# A minibinder for a Chitinophagaceae sensor of ECF-type sigma factor

Our target is the sensor of ECF-type sigma factor from Chitinophagaceae.

Target sequence: MKRILPFVILFTLSFAYSTQAQRSQSEKIEALKIAFLTERLQLTSSEAQQFWPVYQSYQNEVKGLRVDRKDGDILENEEKLLAIKKKYRPSFEKVIGADKTSRLYQAEKDFRTVLIKRLRNQRKN

Starting minibinder: SEEQMFQLLAFMKFLLEIIKVDGEDIEDPEELRKDFEEIVEEAREAGMPEELLEEIERQIEEVFN

Predicted starting complex, target first:
């Protein structure tokens, strides 16, 4: 009985740590995206604080479009995505300026490229 | 290690969500799809839970179809 208690405590602590790390993995990756885009766009602290709520709203609309997508109409989906981008462009420009807004979409592509490289490198090990 | 495989699968799930949400150009999508499918098979051979792998396979289909 007493010899099992230290093992049970160690196991439950290890399990809790592993579970929390796994559940928070998407939060850590989201934090990485925030840090990446902030650095890549050279956002000041003030710009970053104003940018991220707008970016989250934009991402939620794009995600909503993908969830509601009917298959087979590529042109309609592209038109809806462009409409969302045009809708949010003034909001982004207001908080980070036109120059940084024009670089946003390339910065998103750069982030995907970094993640794909990391995936491939982690797989090889 | 089993932990490394869980980390790899977590990365892959997040990457699939980013691609799904962004929806723009994927450079060489057939090669990327092949990479994802191979990782799933490696995870299956390593004994990862089948329910997790099937969910990831559904996400791959959503992104590439």
């Amino acid at each position: 009985m007493k010899r099992i208690l230290p093992f049970v405590i160690l196991f439950t602590l290890s399990f809790a740590y592993s579970t929390q790390a796994q559940r928070s993995q998407s939060e850590k990756i989201e934090a990485l995206k925030i840090a990446f885009l902030t650095e890549r766009l050279q956002l000041t602290s003030s710009e970053a604080q104003q940018f991220w709520p707008v970016y989250q709203s934009y991402q939620n609309e794009v995600k909503g479009l993908r969830v509601d997508r009917k298959d087979g109409d590529i042109l309609e989906n592209e038109e809806k995505l462009l409409a969302i981008k045009k809708k949010y462009r003034p909001s982004f420009e207001k908080v980070i300026g036109a120059d940084k807004t024009s670089r946003l979409y390339q910065a998103e592509k750069d982030f995907r490229t970094v993640l794909i490289k990391r995936l491939r490198n982690q797989r090889k090990n | 290690s089993e932990e490394q495989m869980f980390q790899l699968l977590a990365f892959m799930k997040f990457l699939l969500e980013i691609i799904k949400v962004d929806g723009e150009d994927i450079e060489d999508p057939e090669e990327l799809r092949k990479d994802f499918e191979e990782i799933v098979e490696e995870a299956r051979e390593a004994g990862m839970p089948e329910e997790l792998l099937e969910e990831i396979e559904r996400q791959i289909e959503e992104v590439f179809n």

Every structure and binding outcome here is computed rather than measured.

## The binder's first helix

We begin with K20I+V21D, in the binder's first helix. Lys20 only grazes the target's Arg66, and Val21 rests against its Lys63. The interface after these mutations is predicted to be more stable, so this mutant becomes the running best. Ile20 now packs against Arg66, and Asp21 forms a salt bridge with Lys63. Trading a positive charge for a negative one probably suits this basic patch, though we cannot divide the credit between the mutations.

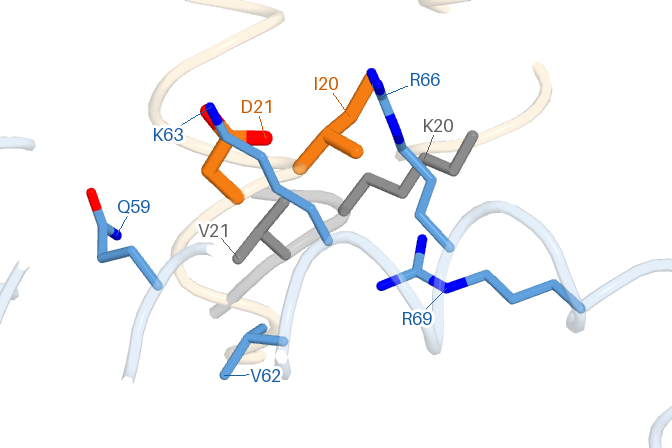
V21D and K20I beside the target's Gln59, Val62, Lys63, Arg66 and Arg69, with old side chains gray, new ones orange and target residues blue. Here and below, any dashes link polar atoms that lie close in one sampled model; the text goes by what most predictions agree on, which may be fewer bonds.

Next comes Q4K+A10L, in the same helix. Gln4 has no lasting contact, and Ala10 brushes the target's Gln22. Against the running best, predicted binding is stronger, and we carry both mutations forward. Leu10 reaches the target's Gln25, while Lys4 only skims its Gln122. The larger leucine may fill space that alanine leaves empty, although it is not tested alone.

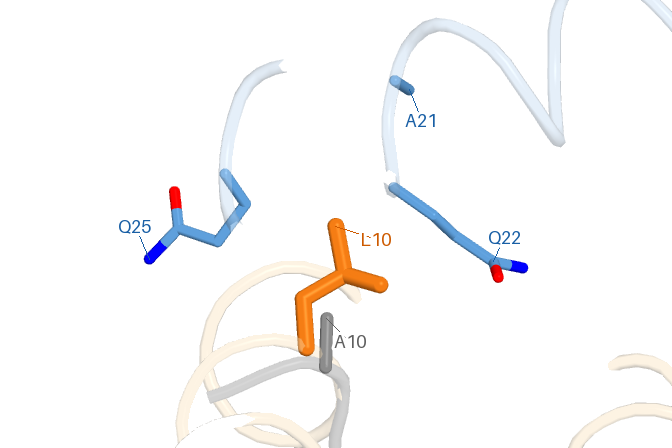
A10L with the target's Ala21, Gln22 and Gln25.

Now consider Q7I+D21E. Gln7 lightly touches the target's Gln25 and Gln122, and Asp21, in the current pose, makes a backbone hydrogen bond with its Gln59. Our model estimates that the pair greatly diminishes binding. Glu21 forms a salt bridge with Lys63, but Ile7 finds no steady partner, and the binder's Asp22 loses its hydrogen bond to Gln59. A new salt bridge, then, does not guarantee a better prediction.

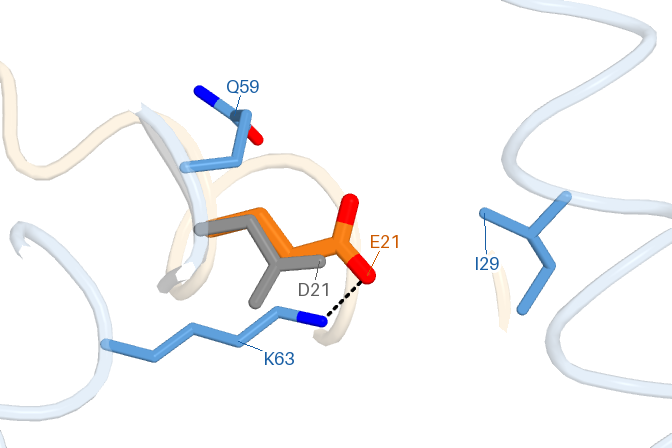
D21E with the target's Ile29, Gln59 and Lys63.

## The acidic side chains

Take D22G+D35Y. Asp22, at the end of helix 1, forms salt bridges with the target's Lys33 and Arg112 and a hydrogen bond with Gln59, despite the like charge of Glu108 nearby. Asp35, in helix 2, pairs with the target's Arg120 and Arg123. The change is predicted to hurt binding, so we keep the running best. Gly22 makes only glancing contact, and Tyr35 lies against Leu119 and both of its former partners. That packing apparently cannot repay the lost charge pairs.

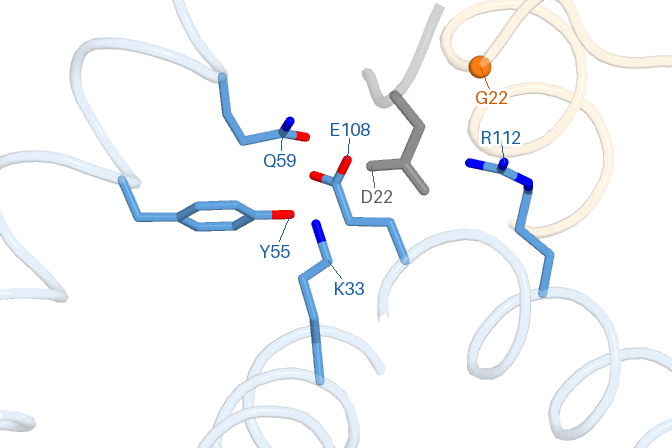
D22G with the target's Lys33, Tyr55, Gln59, Glu108 and Arg112.

With D21Y+D35E, we alter the aspartate bonded to the target's Gln59 and the one bridging its Arg120 and Arg123. Our calculations indicate that this disfavors complex formation. Tyr21 packs against Ile29 and Lys63 and hydrogen-bonds to the lysine, but the binder's Ile20 leaves Arg66. Glu35 keeps only the bridge to Arg120. The longer side chains may fit less well, even where the charge is preserved.

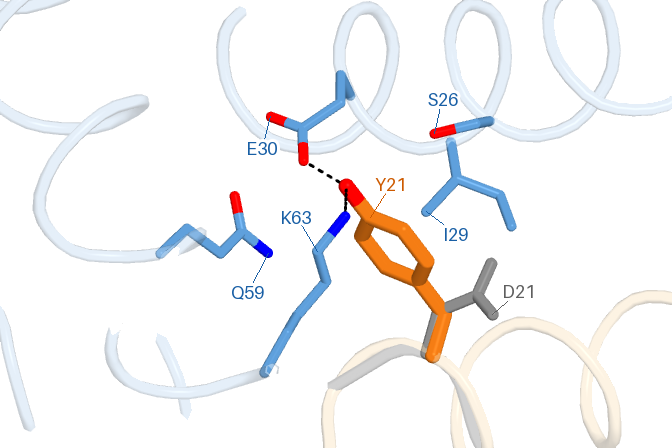
D21Y with the target's Ser26, Ile29, Glu30, Gln59 and Lys63, the old binder laid onto the new pose.

E24D+E38D shortens a pair of glutamates. Glu24, in the loop after helix 1, pairs with the target's Lys85 and leans on Arg112. Glu38, in helix 2, packs and pairs with its Arg123. This binder is expected to engage the target far less tightly than the running best does. The model cannot place it reliably, so we have no new contacts to read. Perhaps aspartate falls short of a partner at one or both sites.

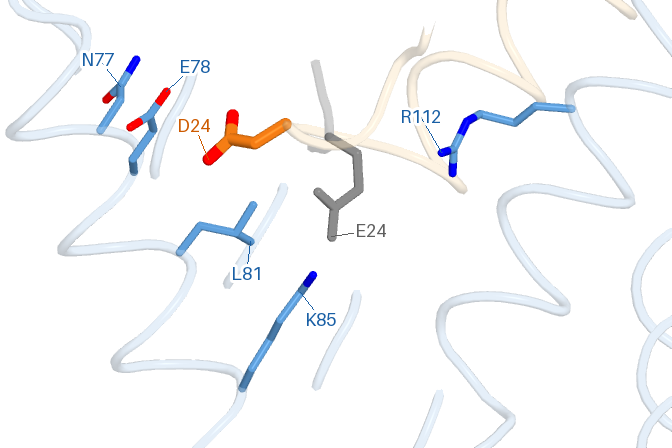
E24D, laid onto the earlier pose, with the target's Asn77, Glu78, Leu81, Lys85 and Arg112.

In L10A+D35E, we remove the leucine resting on the target's Gln25 and again lengthen the aspartate between Arg120 and Arg123. The modelled interface is far less stable, and no dependable pose emerges. Each of these residues has appeared in a design that did dock, so the damage may come from combining them.

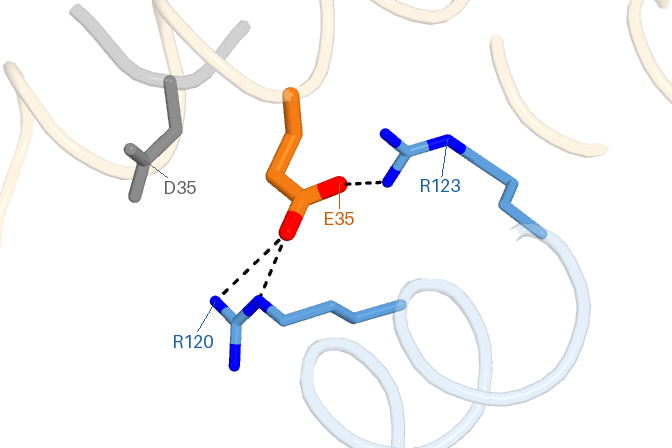
D35E with the target's Arg120 and Arg123.

## The nonpolar face and its borders

Let us turn to L8M+D21E. Leu8, in helix 1, sits against the target's Leu119, Gln122 and Arg123, while Asp21 has its backbone bond to Gln59. Predicted binding is weaker than for the running best. Met8 keeps the same partners, but Glu21 now lies near the target's Glu30, and the binder's Leu15 and Ile18 lose contact with Leu119 and Leu115, respectively. Repulsion could contribute here, though the earlier Glu21 mutant also lost ground without it.

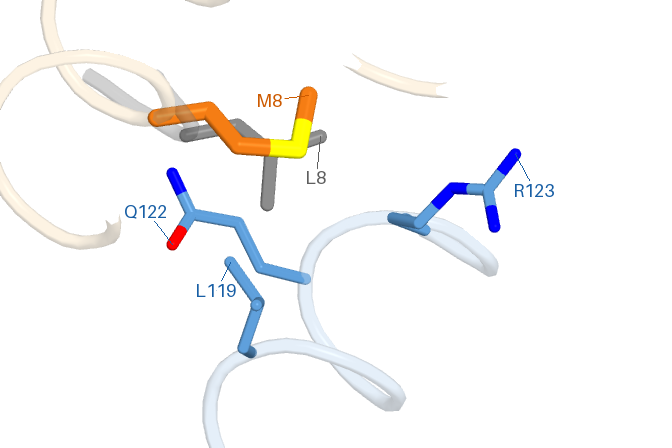
L8M with the target's Leu119, Gln122 and Arg123.

Next is F11V+E38I. Phe11, in helix 1, spans the target's Ile29, Leu115, Arg118 and Leu119, and Glu38 pairs with its Arg123. Our model estimates that these mutations diminish binding. Val11 reaches only Leu119, and Ile38 hardly meets Arg123. Valine is probably too small for this largely nonpolar surface, and isoleucine cannot form a salt bridge; either loss could matter.

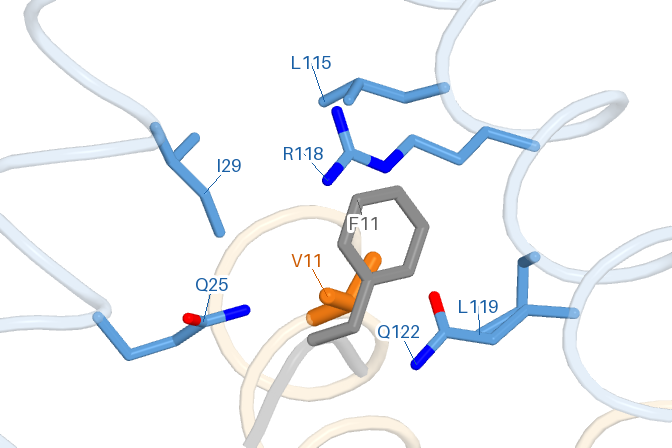
F11V with the target's Gln25, Ile29, Leu115, Arg118, Leu119 and Gln122.

I19E+D22R changes the charges at the end of helix 1. Ile19 just brushes the target's Arg66 and Arg112, whereas Asp22 is tied to Lys33, Gln59 and Arg112. The change is predicted to hurt binding badly. The pose shifts: Glu19 takes over the bridge to Lys33, and Arg22 ends up loosely beside Arg69 and its neighbors. A positive side chain plausibly cannot occupy the basic site that held aspartate.

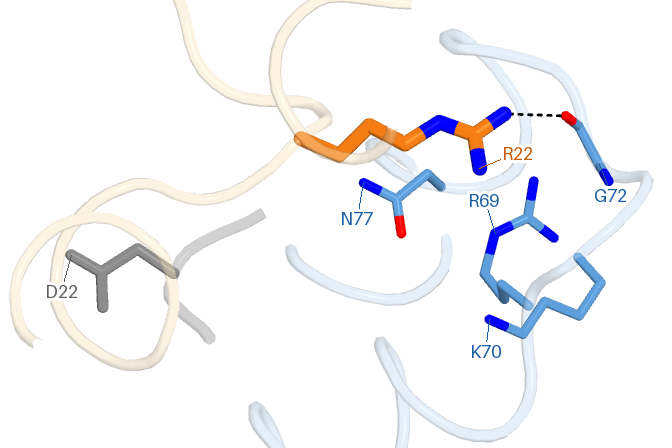
D22R with the target's Arg69, Lys70, Gly72 and Asn77, the old binder laid onto the new pose.

With L32Y+V63I, we move to helices 2 and 3. Leu32 packs against the target's Ile116, and Val63 grazes its Arg66. Our calculations indicate that the pair strongly disfavors complex formation, leaving no trustworthy pose. Tyrosine may be too bulky beside Ile116, or the binder's own packing may suffer, but we have no contacts to settle it.

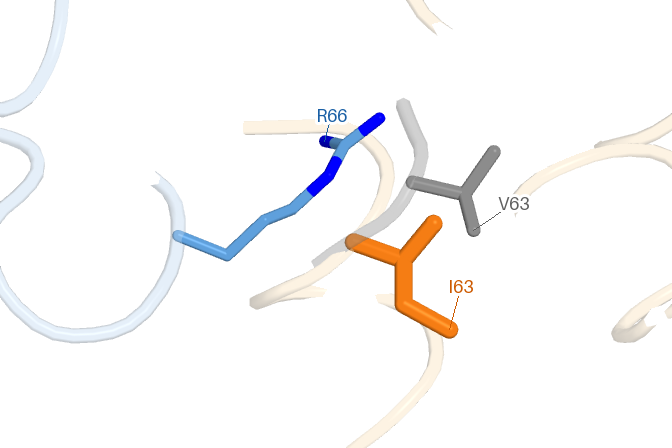
V63I, laid onto the earlier pose, with the target's Arg66.

## Around the target's arginines

I20K+E38N restores the original lysine where Ile20 meets the target's Arg66, and removes the charge that Glu38 offers Arg123. This binder is expected to engage the target much less tightly than the running best does. Lys20 still packs against Arg66 and makes a backbone hydrogen bond with it, while Asn38 scarcely reaches Arg123. Adding positive charge and removing negative charge probably suits these arginines poorly.

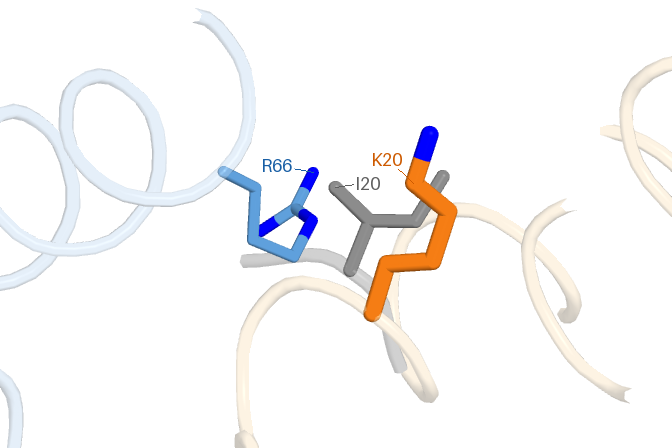
I20K with the target's Arg66.

In Q7R+D22T, we replace the glutamine that skims the target's Gln25 and Gln122, along with the aspartate paired with Lys33 and Arg112. The predicted interface is much less stable. Arg7 has no steady contact, and Thr22 offers just a hydrogen bond to Arg112. Glycine, arginine and threonine all forfeit the salt bridges at position 22, which suggests that its negative charge matters, though each comes with a second mutation.

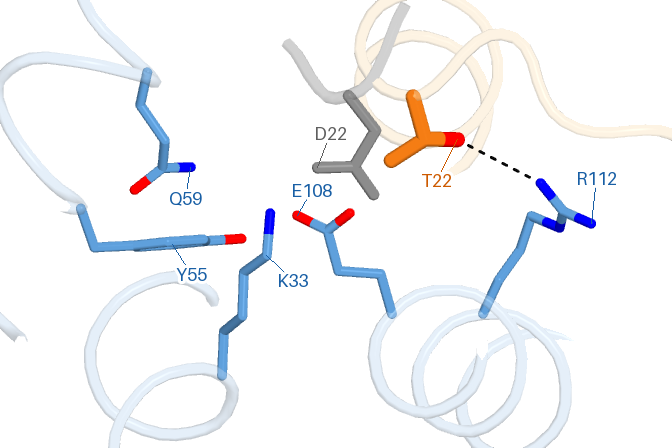
D22T with the target's Lys33, Tyr55, Gln59, Glu108 and Arg112.

## The middle and end of helix 1

F11M+F14Y changes neighboring aromatic rings. Phe11 covers the target's Ile29, Leu115, Arg118 and Leu119, and Phe14 lies across its Gln22, Gln25, Ser26 and Ile29. Against the running best, computed binding is far weaker, with no reliable pose. Methionine, like valine, may be a poor stand-in for the broad ring at position 11, but we cannot exclude a cost from Tyr14.

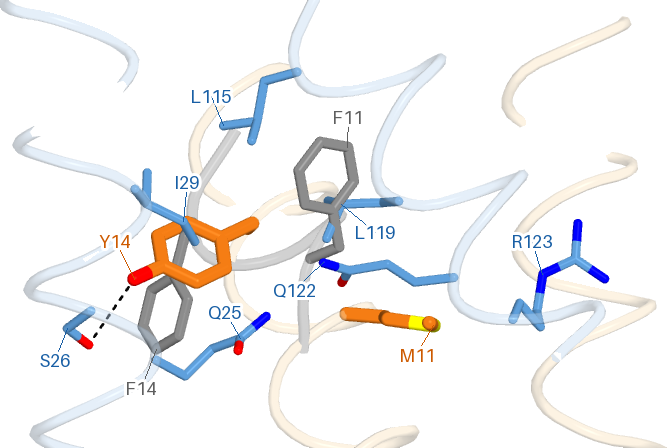
F11M and F14Y with the target's Gln25, Ser26, Ile29, Leu115, Leu119, Gln122 and Arg123.

Now take I18Y+E38R. Ile18 nestles against the target's Ile29, Phe111 and Leu115, and Glu38 pairs with its Arg123. Our model estimates a large drop in binding. Tyr18 packs against Lys33, Phe111, Arg112 and Leu115, but the binder's Asp22 loses its bridge to Lys33. Meanwhile, Arg38 puts a positive charge beside Arg123. Crowding and repulsion are both plausible causes.

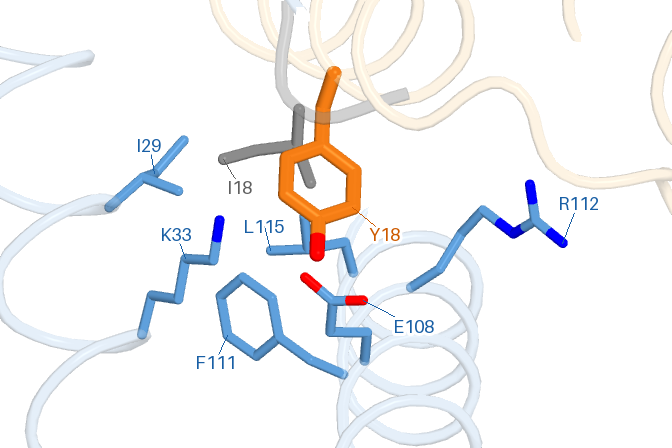
I18Y with the target's Ile29, Lys33, Glu108, Phe111, Arg112 and Leu115.

D21F+N65Q alters the aspartate bonded to the target's Gln59 and the binder's terminal asparagine, which brushes Arg69 and Asp71. The change is predicted to hurt binding severely. Phe21 rests on Val62 and Lys63, Gln65 makes no lasting contact, and the binder's Asp22 lets go of Gln59. Alongside the glutamate and tyrosine mutants, this suggests that position 21 prefers a short side chain.

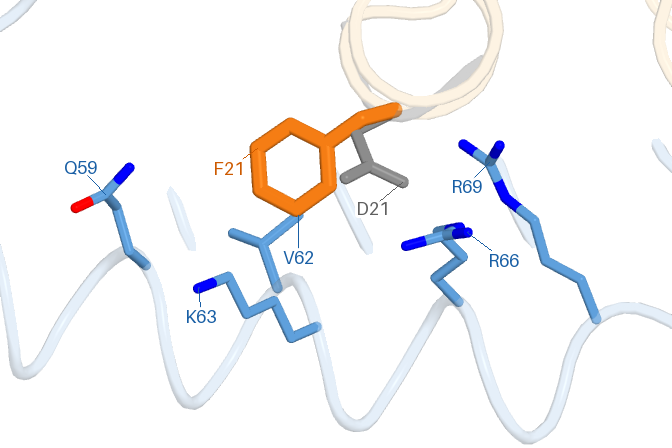
D21F with the target's Gln59, Val62, Lys63, Arg66 and Arg69, the old binder laid onto the new pose.

Consider F14N+E24R. Phe14 lies on the target's Gln22, Gln25, Ser26 and Ile29, while Glu24 pairs with its Lys85 and leans on Arg112. Our calculations indicate that these mutations favor complex formation, and the mutant becomes the running best. Asn14 hydrogen-bonds to both the side chain and backbone of Gln22, while staying against Ser26 and Ile29. Arg24 finds a new partner in the target's Glu78, and the binder's Gln7 bonds to Gln25. Ile18 gives up its nonpolar contacts, so the polar gains seem to outweigh that loss, though neither mutation is isolated.

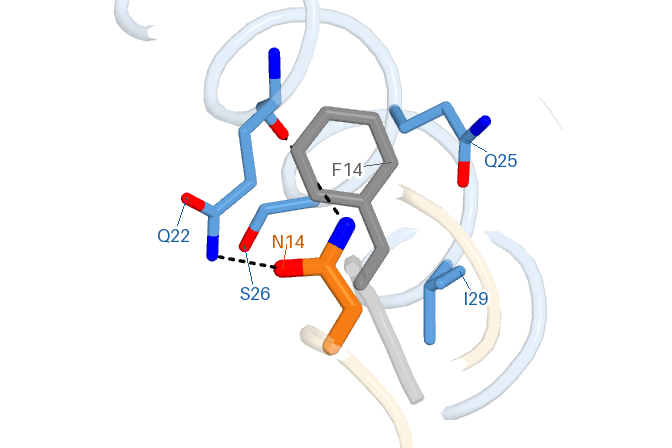
F14N with the target's Gln22, Gln25, Ser26 and Ile29.

## The whole interface

That last mutant is our best overall, carrying Q4K+A10L+F14N+K20I+V21D+E24R. It is predicted to bind far better than the starting design, and the model is confident in its interface.

Final minibinder: SEEKMFQLLLFMKNLLEIIIDDGRDIEDPEELRKDFEEIVEEAREAGMPEELLEEIERQIEEVFN

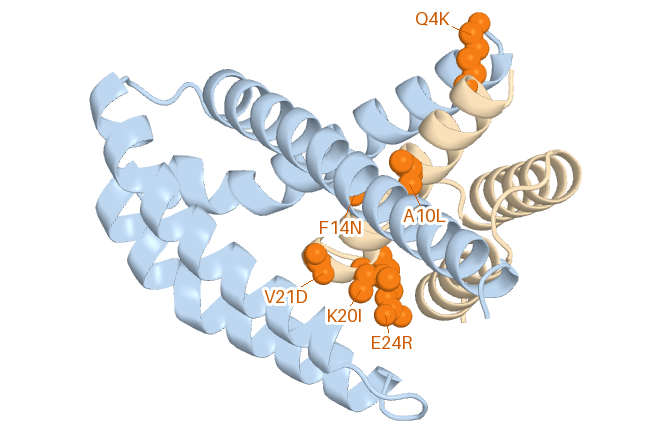
The final complex, with the target pale blue, the binder pale orange and side chains that differ from the start as orange spheres.

So what does this target want? Our mutations come in pairs, so preferences at single positions remain inferences. The predictions favor a nonpolar center, with the binder's Leu8, Phe11, Leu15, Leu32, Phe36 and Ile39 covering the target's Leu115, Ile116 and Leu119, and a full aromatic ring at position 11. Along the target's Ala21, Gln22 and Gln25, they favor leucine at binder position 10 and hydrogen-bonding amides at 7 and 14.

Around that center, the predictions favor matched charges. The binder's Glu31, Asp35, Glu38 and Glu42 face the target's Arg120 and Arg123. Its Ile20 and short, acidic Asp21 lie against Arg66, and its Asp22 meets Lys33 and Gln59. At position 24, arginine is accommodated because it can reach the target's Glu78.

The predictions argue against removing or reversing the charge at binder positions 22 and 38, lengthening the aspartates at 21 and 35, and putting bulky aromatic rings at 18, 21, 32 or 35. Even swaps that preserve charge call for care, because this target appears to care about a side chain's reach as well.